# A nanobody interface with a YCII-related domain

A glutamate at the end of a helix sat at the centre of the modelled site on the target, a YCII-related domain-containing protein from Francisellaceae. Lysines, phenylalanines and a short loop lay around it. All structures and binding outcomes described here were computed predictions of interface quality, unsupported by experiment.

Target sequence: MQIHIIDLHYLVEENEVAKIRPAHRDFLDIGYKEGVFLASGPKIPKTGGIILALGSIETIKKFIKKDPFYLHEIAKYSFKTFDAVKHADVLTNL

Starting nanobody (VHH): QVQLVETGGGLVQPGGSLRLSCTASGFTDDLLRANWVRQAPGKGLEWLSSINLIGNKITYADSVKGRFTISRDNAKNTLYLQMNSLQPDDTAVYFCAREVLGLGGGVRLYWGQGTQVTVSS

Here is the predicted structure of the unmutated complex.
Amino acid sequence: MQIHIIDLHYLVEENEVAKIRPAHRDFLDIGYKEGVFLASGPKIPKTGGIILALGSIETIKKFIKKDPFYLHEIAKYSFKTFDAVKHADVLTNL
Amino acid sequence: QVQLVETGGGLVQPGGSLRLSCTASGFTDDLLRANWVRQAPGKGLEWLSSINLIGNKITYADSVKGRFTISRDNAKNTLYLQMNSLQPDDTAVYFCAREVLGLGGGVRLYWGQGTQVTVSS
């Protein structure tokens, strides 16, 4: 099972991020509903966020282009993919 | 000019098989959850099956479970319905209906024009 790690690094200050965050969260909800996203949240420290995603990398990159954080240049996106040859049982039925 | 076009309908004998296709063209937006729906003569719309974007959540109406198989090819923007063990009661116009994520973040439902399936001796 391939899991994609999408690393978001904020390019702007928190007050600018906060303006777009509600739209970003609405976008994430669509991704969860469509089975694309497993989990997401702010990094610690809050220099950006992480999104865990499923599916082909082509599908994910296309979908991410609709993220308000992408459209408004709030964050720089980088992608890493791993094959989850071992995983907890909660991921078995995904 | 966005368009959903169903193909693969036609006349088939009872017990036969057909494969329907629904090809999306002109969409620059992401295609999300997709559905097959049918309308028999003189009847309302009957939902048949849904498949989410990555294909890991598939649901069927009881009336077609075990006989029909939904699938999608995201590289070709095409939705399929494999219909086996067809019976006269399966005679209907078959529609694809696909959700689309727009630039504003809204989700809209688009419908094809439908394809006729007739199951008769």

Residues are numbered sequentially along each chain, not by an antibody scheme. The central glutamate, target E34, was initially surrounded by binder L32 and R33 of CDR1, N52 and L53 of CDR2, and E99 of CDR3. Each mutant was made from, and compared with, the best nanobody up to that point, called the working design.

## The charged helix end and the phenylalanine patch

The first mutant combined R to D at position 33 with N to Q at position 52, and was far less likely to bind, by the model. Binder R33 had formed a salt bridge with target E34 and a hydrogen bond to the backbone of target K33, while binder N52 had bonded to the E34 backbone. The mutant could not be placed reliably on the target, so its contacts were unknown, and neither mutation could be blamed alone.

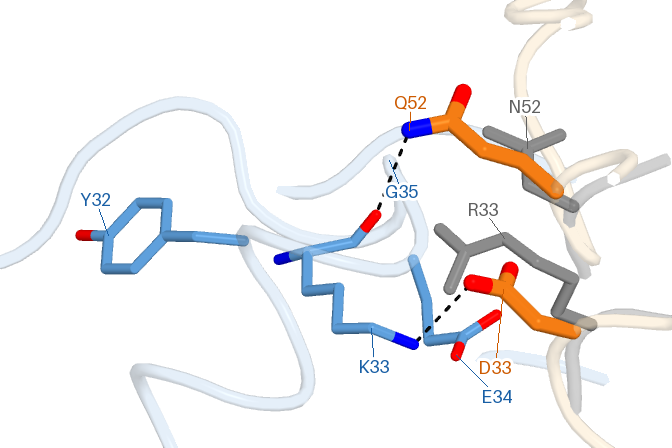
R to D at position 33 and N to Q at position 52, with old side chains in gray, new ones in orange, and target Y32, K33, E34 and G35 in blue. Dashes in these pictures mark polar contacts in a single prediction; a bond that most other predictions lack is treated as absent in the text.

R to E at position 33, together with L to F at position 101 in CDR3, was predicted to be beneficial. The arginine had put a positive charge beside target K33, whereas binder E33 formed a salt bridge with that lysine, although it now lay near the like-charged target E34. Binder E99 also gained a salt bridge to K33, and binder N52 a hydrogen bond to its backbone. F101 kept the leucine's contacts with target F27, F63 and K66 and extended to I30. Better charge pairing and a fuller hydrophobic fit may both have helped, outweighing some packing lost by binder L53, I54 and L103. Both mutations entered the working design.

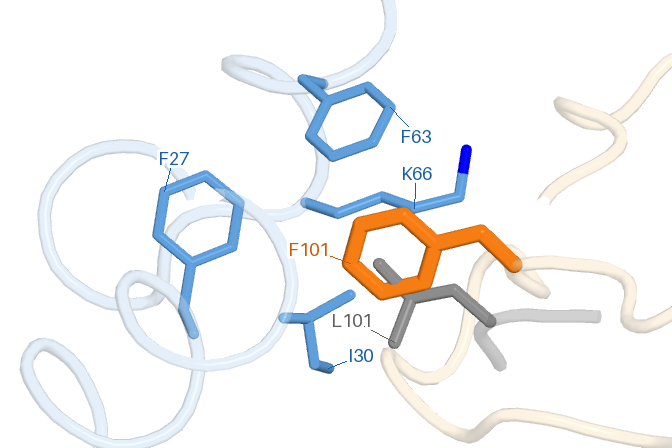
L to F at position 101, among target F27, I30, F63 and K66.

For F to D at position 101, the predicted effect was strongly negative. The backbone hydrogen bond to target K66 survived, but all the ring's packing against target F27, I30, F63 and K66 disappeared. A short, charged side chain was probably a poor cover for this largely nonpolar surface.

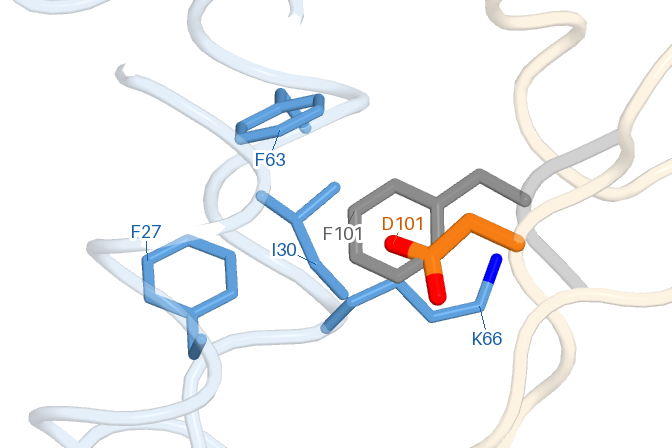
F to D at position 101, with target F27, I30, F63 and K66.

D to P at position 30, in CDR1, made the nanobody more likely to bind, by the model. Proline rested against target K62 and F63 just as aspartate had, while binder L53 and I54 regained contact with target T59 and L54, respectively. Its rigid, nonpolar ring may have steadied the loop or suited the neighbouring phenylalanine better than a carboxylate did. P30 was carried forward.

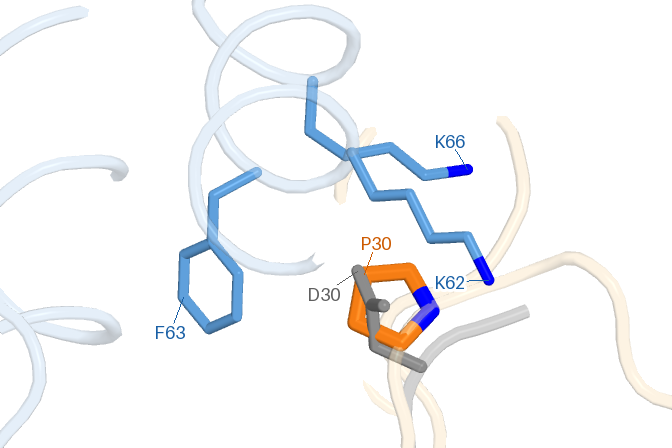
D to P at position 30, beside target K62, F63 and K66.

Pairing P to F at position 30 with G to D at position 102 was predicted to be deleterious. Binder F30 still touched target K62 and F63, but D102 lost the glycine's backbone hydrogen bond to target K66 and found no lasting partner. Binder F101 also lost its bond to K66, and binder L32 and L53 parted from target F63 and T59, respectively. Either mutation could have disturbed the seating of the loops.

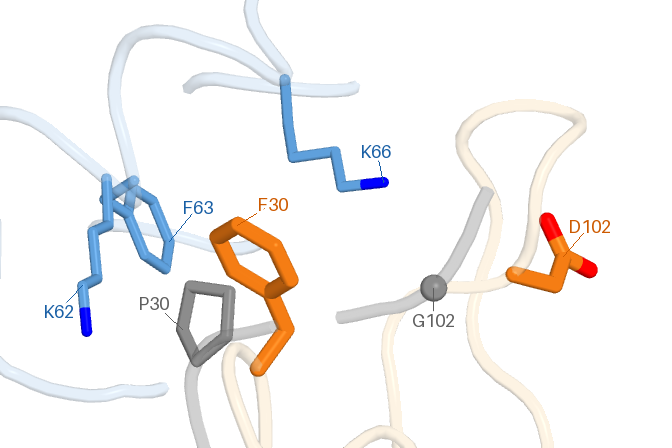
P to F at position 30 and G to D at position 102, near target K62, F63 and K66.

The mutant with F to E at position 101 was much less likely to bind, by the model. Glutamate reached target F63 and K66, but lost target F27 and I30 along with the backbone bond to K66. As with aspartate, the patch appeared to disfavor an acid despite the nearby lysine.

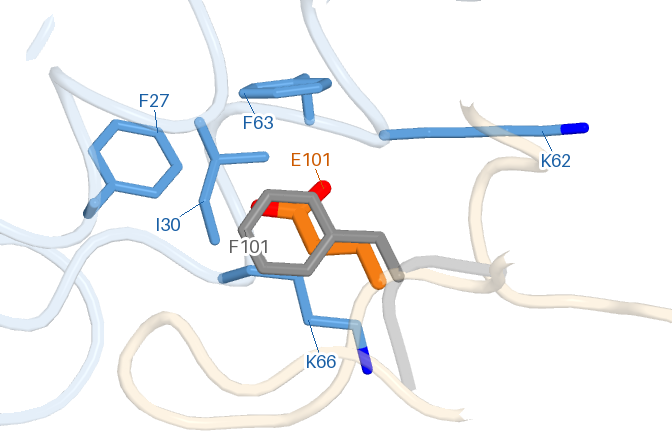
F to E at position 101, with target F27, I30, K62, F63 and K66.

## The helix end and its neighbouring loops

The predicted effect was negative when D to F at position 29 accompanied E to Y at position 33. Binder D29 had formed a salt bridge with target K66, and binder E33 with target K33. The aromatic replacements lay against the same lysines without pairing their charges, and binder F101 lost its backbone bond to K66. The missing charge pairs were a plausible cause, but the two mutations could not be separated.

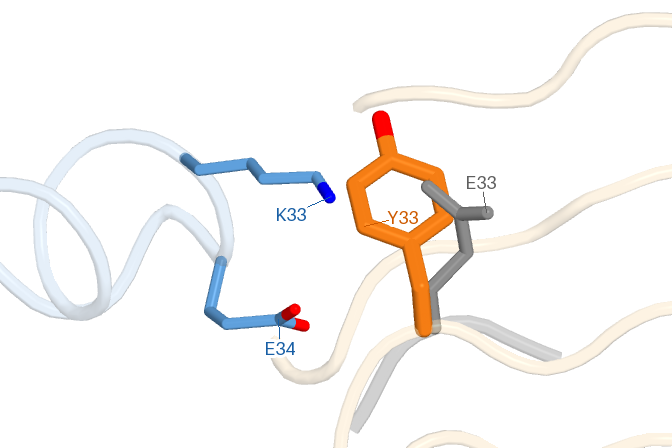
E to Y at position 33, next to target K33 and E34.

N to D at position 52, in CDR2, was predicted to be deleterious. Aspartate stayed against target E34 but no longer bonded to the backbone of target K33, and the bond from binder F101 to target K66 also lapsed. Asparagine can donate a hydrogen bond to a backbone carbonyl, whereas a carboxylate cannot. That difference, with an added negative charge beside E34, probably explained the result.

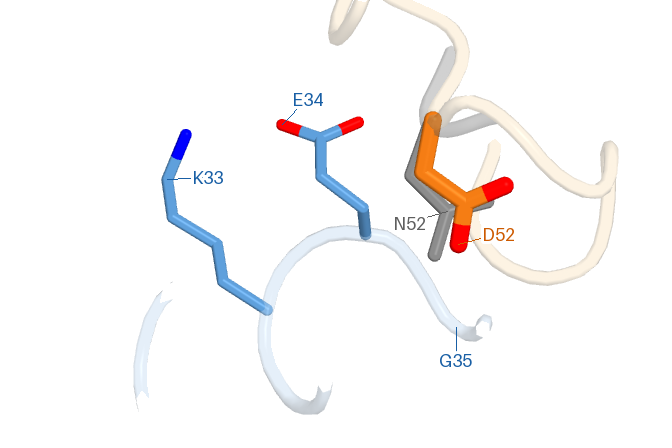
N to D at position 52, with target K33, E34 and G35.

A to S at position 34 of the binder was predicted to be neutral. Neither side chain at this CDR1 position made persistent contact with the target, so the added hydroxyl apparently had nothing to offer the interface. The working design kept alanine.

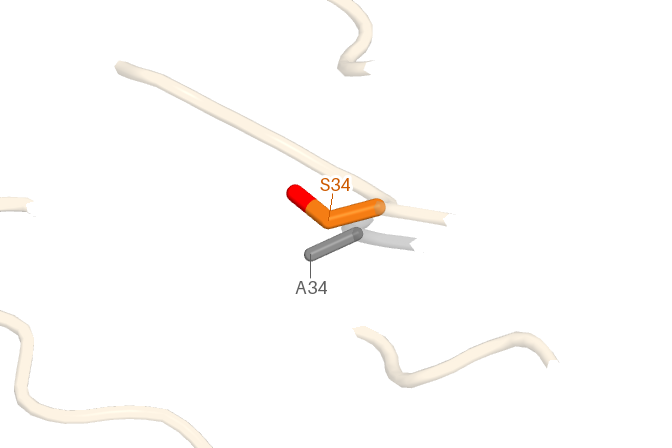
A to S at position 34, with no target residue near enough to be drawn.

With I to R at position 54, in CDR2, the predicted effect was positive. Both residues made a main-chain hydrogen bond with target E34 and touched target G35. Arginine gave up the isoleucine's contacts with target V36 and L54, instead lying against target L94 and hydrogen bonding to its backbone. Its length and donor-rich tip probably supplied a useful anchor, enough to offset the loss of binder L53's contact with V36 and binder F101's bond to target K66. R54 joined the working design.

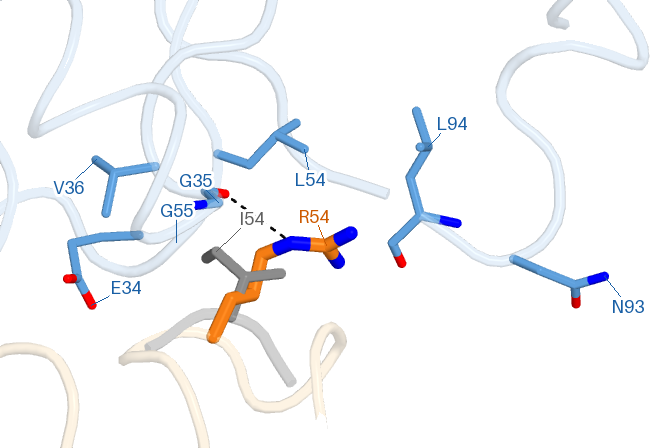
I to R at position 54, among target E34, G35, V36, L54 and L94.

## The helical face and its margins

L to N at position 32, in CDR1, left the nanobody about as likely to bind, by the model. Leucine had touched both target E34 and F63, while asparagine touched only E34. The contact with F63 therefore seemed dispensable for a side chain of similar size. Leucine was retained.

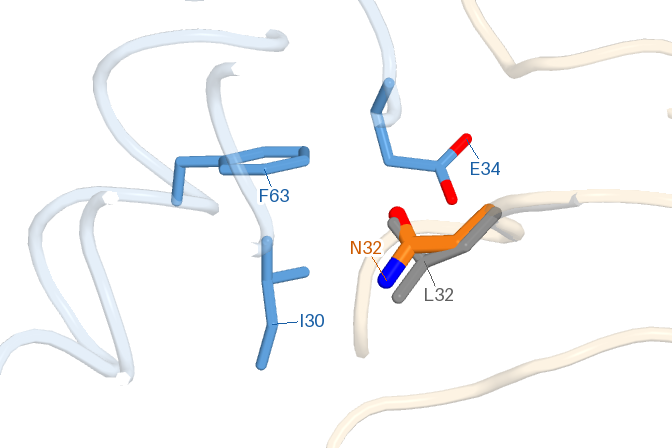
L to N at position 32, with target I30, E34 and F63.

F to H at position 101 had a negative predicted effect. Histidine met the same target residues, F27, I30, F63 and K66, so its contacts alone did not explain the decline. Elsewhere, binder V107 left target I30 and binder L53 regained target V36. The smaller, more polar ring may have matched the hydrophobic patch less well, in keeping with the larger penalties for acids.

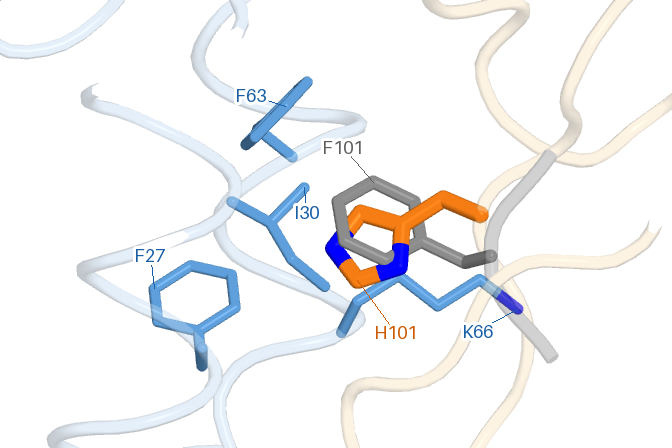
F to H at position 101, against target F27, I30, F63 and K66.

The mutation of D to Q at position 29 was predicted to be neutral. Glutamine remained against target K66 but lacked the aspartate's salt bridge. That charge pair apparently contributed little, as is common when water competes for both partners. D29 stayed in the working design.

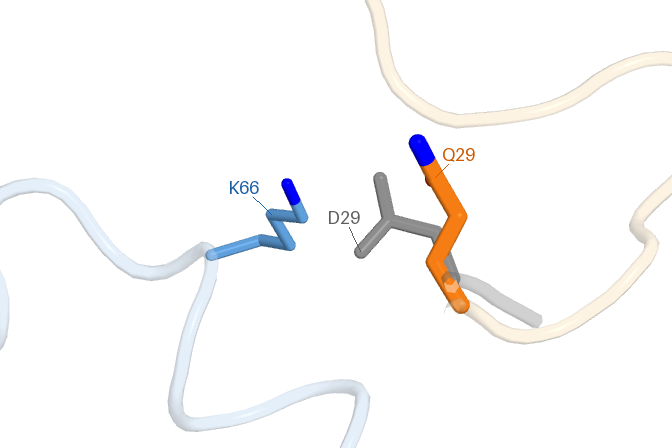
D to Q at position 29, beside target K66.

For G to S at position 106, in CDR3, the predicted effect was negligible. Glycine had only grazed target I30, and serine made no consistent contact, suggesting that this position lay at the fringe of the interface. The mutation was not kept.

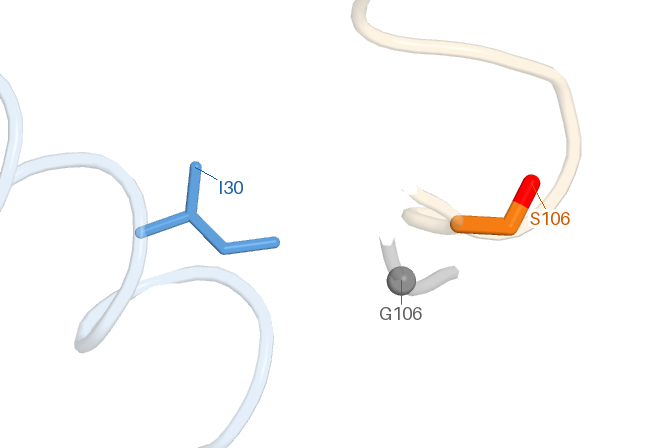
G to S at position 106, near target I30.

L to F at position 32 was predicted to be strongly deleterious. The ring kept the leucine's contacts with target E34 and F63 and also reached target I30. Meanwhile, binder V107 lost I30, binder D29 no longer leaned on target K66, and binder P30 met target T59. These rearrangements suggested crowding, with the extra bulk gaining a contact at the expense of the overall fit.

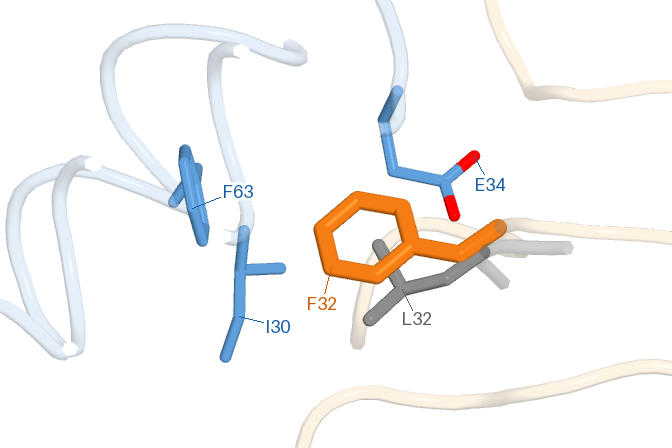
L to F at position 32, with target I30, E34 and F63.

R to E at position 54 made the nanobody less likely to bind, by the model. The main-chain bond to target E34 and the contact with target G35 persisted, and binder E54 and L53 both touched target V36. However, the packing and hydrogen bond at target L94 were gone. Glutamate is shorter and cannot donate that bond, supporting the inference that arginine's value lay in reaching L94.

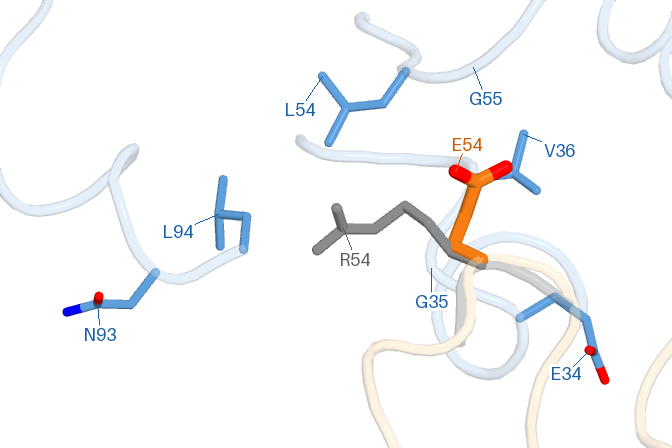
R to E at position 54, among target E34, G35, V36, L54 and L94.

The predicted effect of L to K at position 32 was strongly negative. Lysine exchanged target F63 for I30 and stayed against target E34 without forming a salt bridge. Binder E99 lost its bridge to target K33, binder V107 left I30, and binder P30 gained target K66. Like phenylalanine, lysine extends farther than leucine or asparagine, so limited room was a plausible shared explanation.

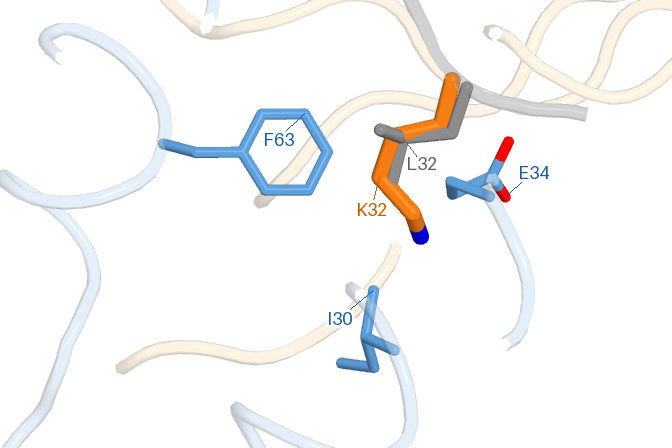
L to K at position 32, with target I30, E34 and F63.

E to R at position 33, restoring the starting residue, was predicted to be deleterious. The backbone hydrogen bond to target E34 remained, but target K33 lost its salt bridges with both binder position 33 and binder E99. This mutant isolated position 33 and suggested that, in this background, complementing the lysine was preferable to placing a positive charge near it.

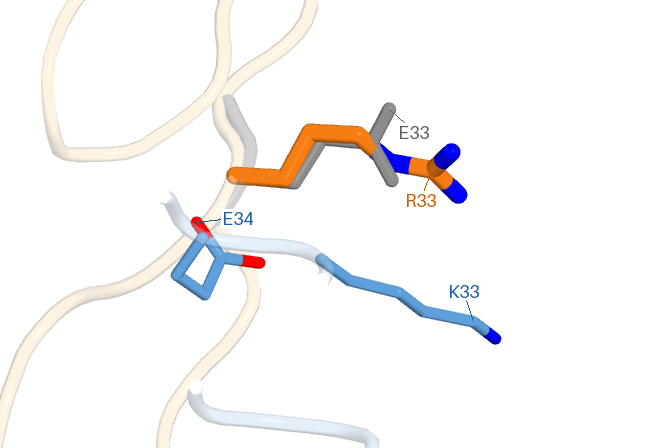
E to R at position 33, next to target K33 and E34.

G to L at position 105, in CDR3, was predicted to be neutral. Where glycine had merely brushed target I30, leucine lay against target D26, F27 and P68. Binder L53 regained target V36 and binder F101 its bond to target K66, but binder E99 lost its bridge to target K33 and binder V107 its contact with I30. Gains and losses may have cancelled, and glycine was retained.

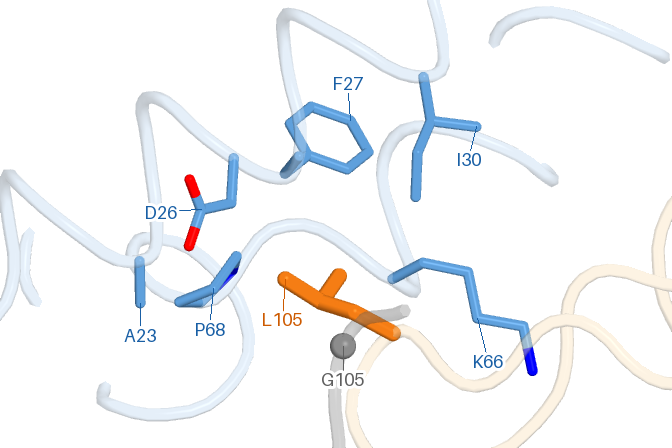
G to L at position 105, with target D26, F27, I30, K66 and P68.

## The interface as a whole

The highest-ranked design in the series carried P30, E33, R54 and F101. It was far more likely to bind than the starting nanobody, by the model, and its interface was predicted with confidence.

Final sequence: QVQLVETGGGLVQPGGSLRLSCTASGFTDPLLEANWVRQAPGKGLEWLSSINLRGNKITYADSVKGRFTISRDNAKNTLYLQMNSLQPDDTAVYFCAREVFGLGGGVRLYWGQGTQVTVSS

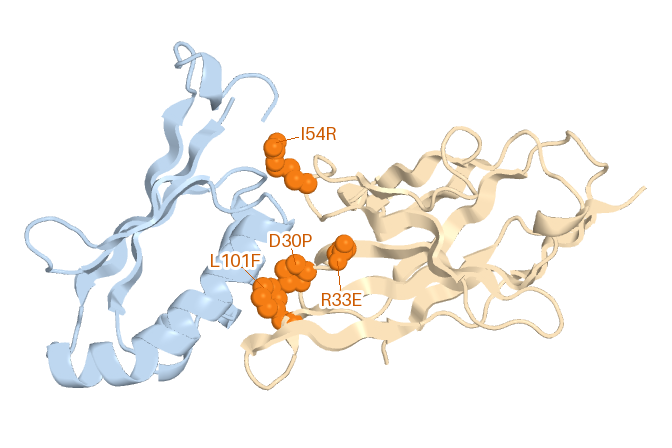
The whole final complex, with the target in pale blue, the binder in pale orange, and side chains that differ from the start as orange spheres.

The predictions favored a large, nonpolar ring at binder position 101, covering target F27, I30, F63 and K66. At the helix end, they favored glutamate at binder position 33 to pair with target K33, and asparagine at position 52 to bond to that lysine's backbone. On the flanks, they preferred proline at binder position 30, against target K62 and F63, and a long hydrogen-bond donor, arginine, at position 54 to reach target L94. Binder position 32 accepted the modestly sized leucine or asparagine, while the single mutations tried at positions 29, 34, 105 and 106 made little difference.

The clearest things to avoid, by the model, were acids at binder position 101 and long or bulky side chains at position 32, as well as the combination of D33 and Q52. Histidine at 101, aspartate at 52, glutamate at 54 and arginine at 33 carried smaller but distinct penalties. Overall, the predictions favored side chains matched to their surroundings in size, charge and hydrogen bonding over those that simply touched more of the target.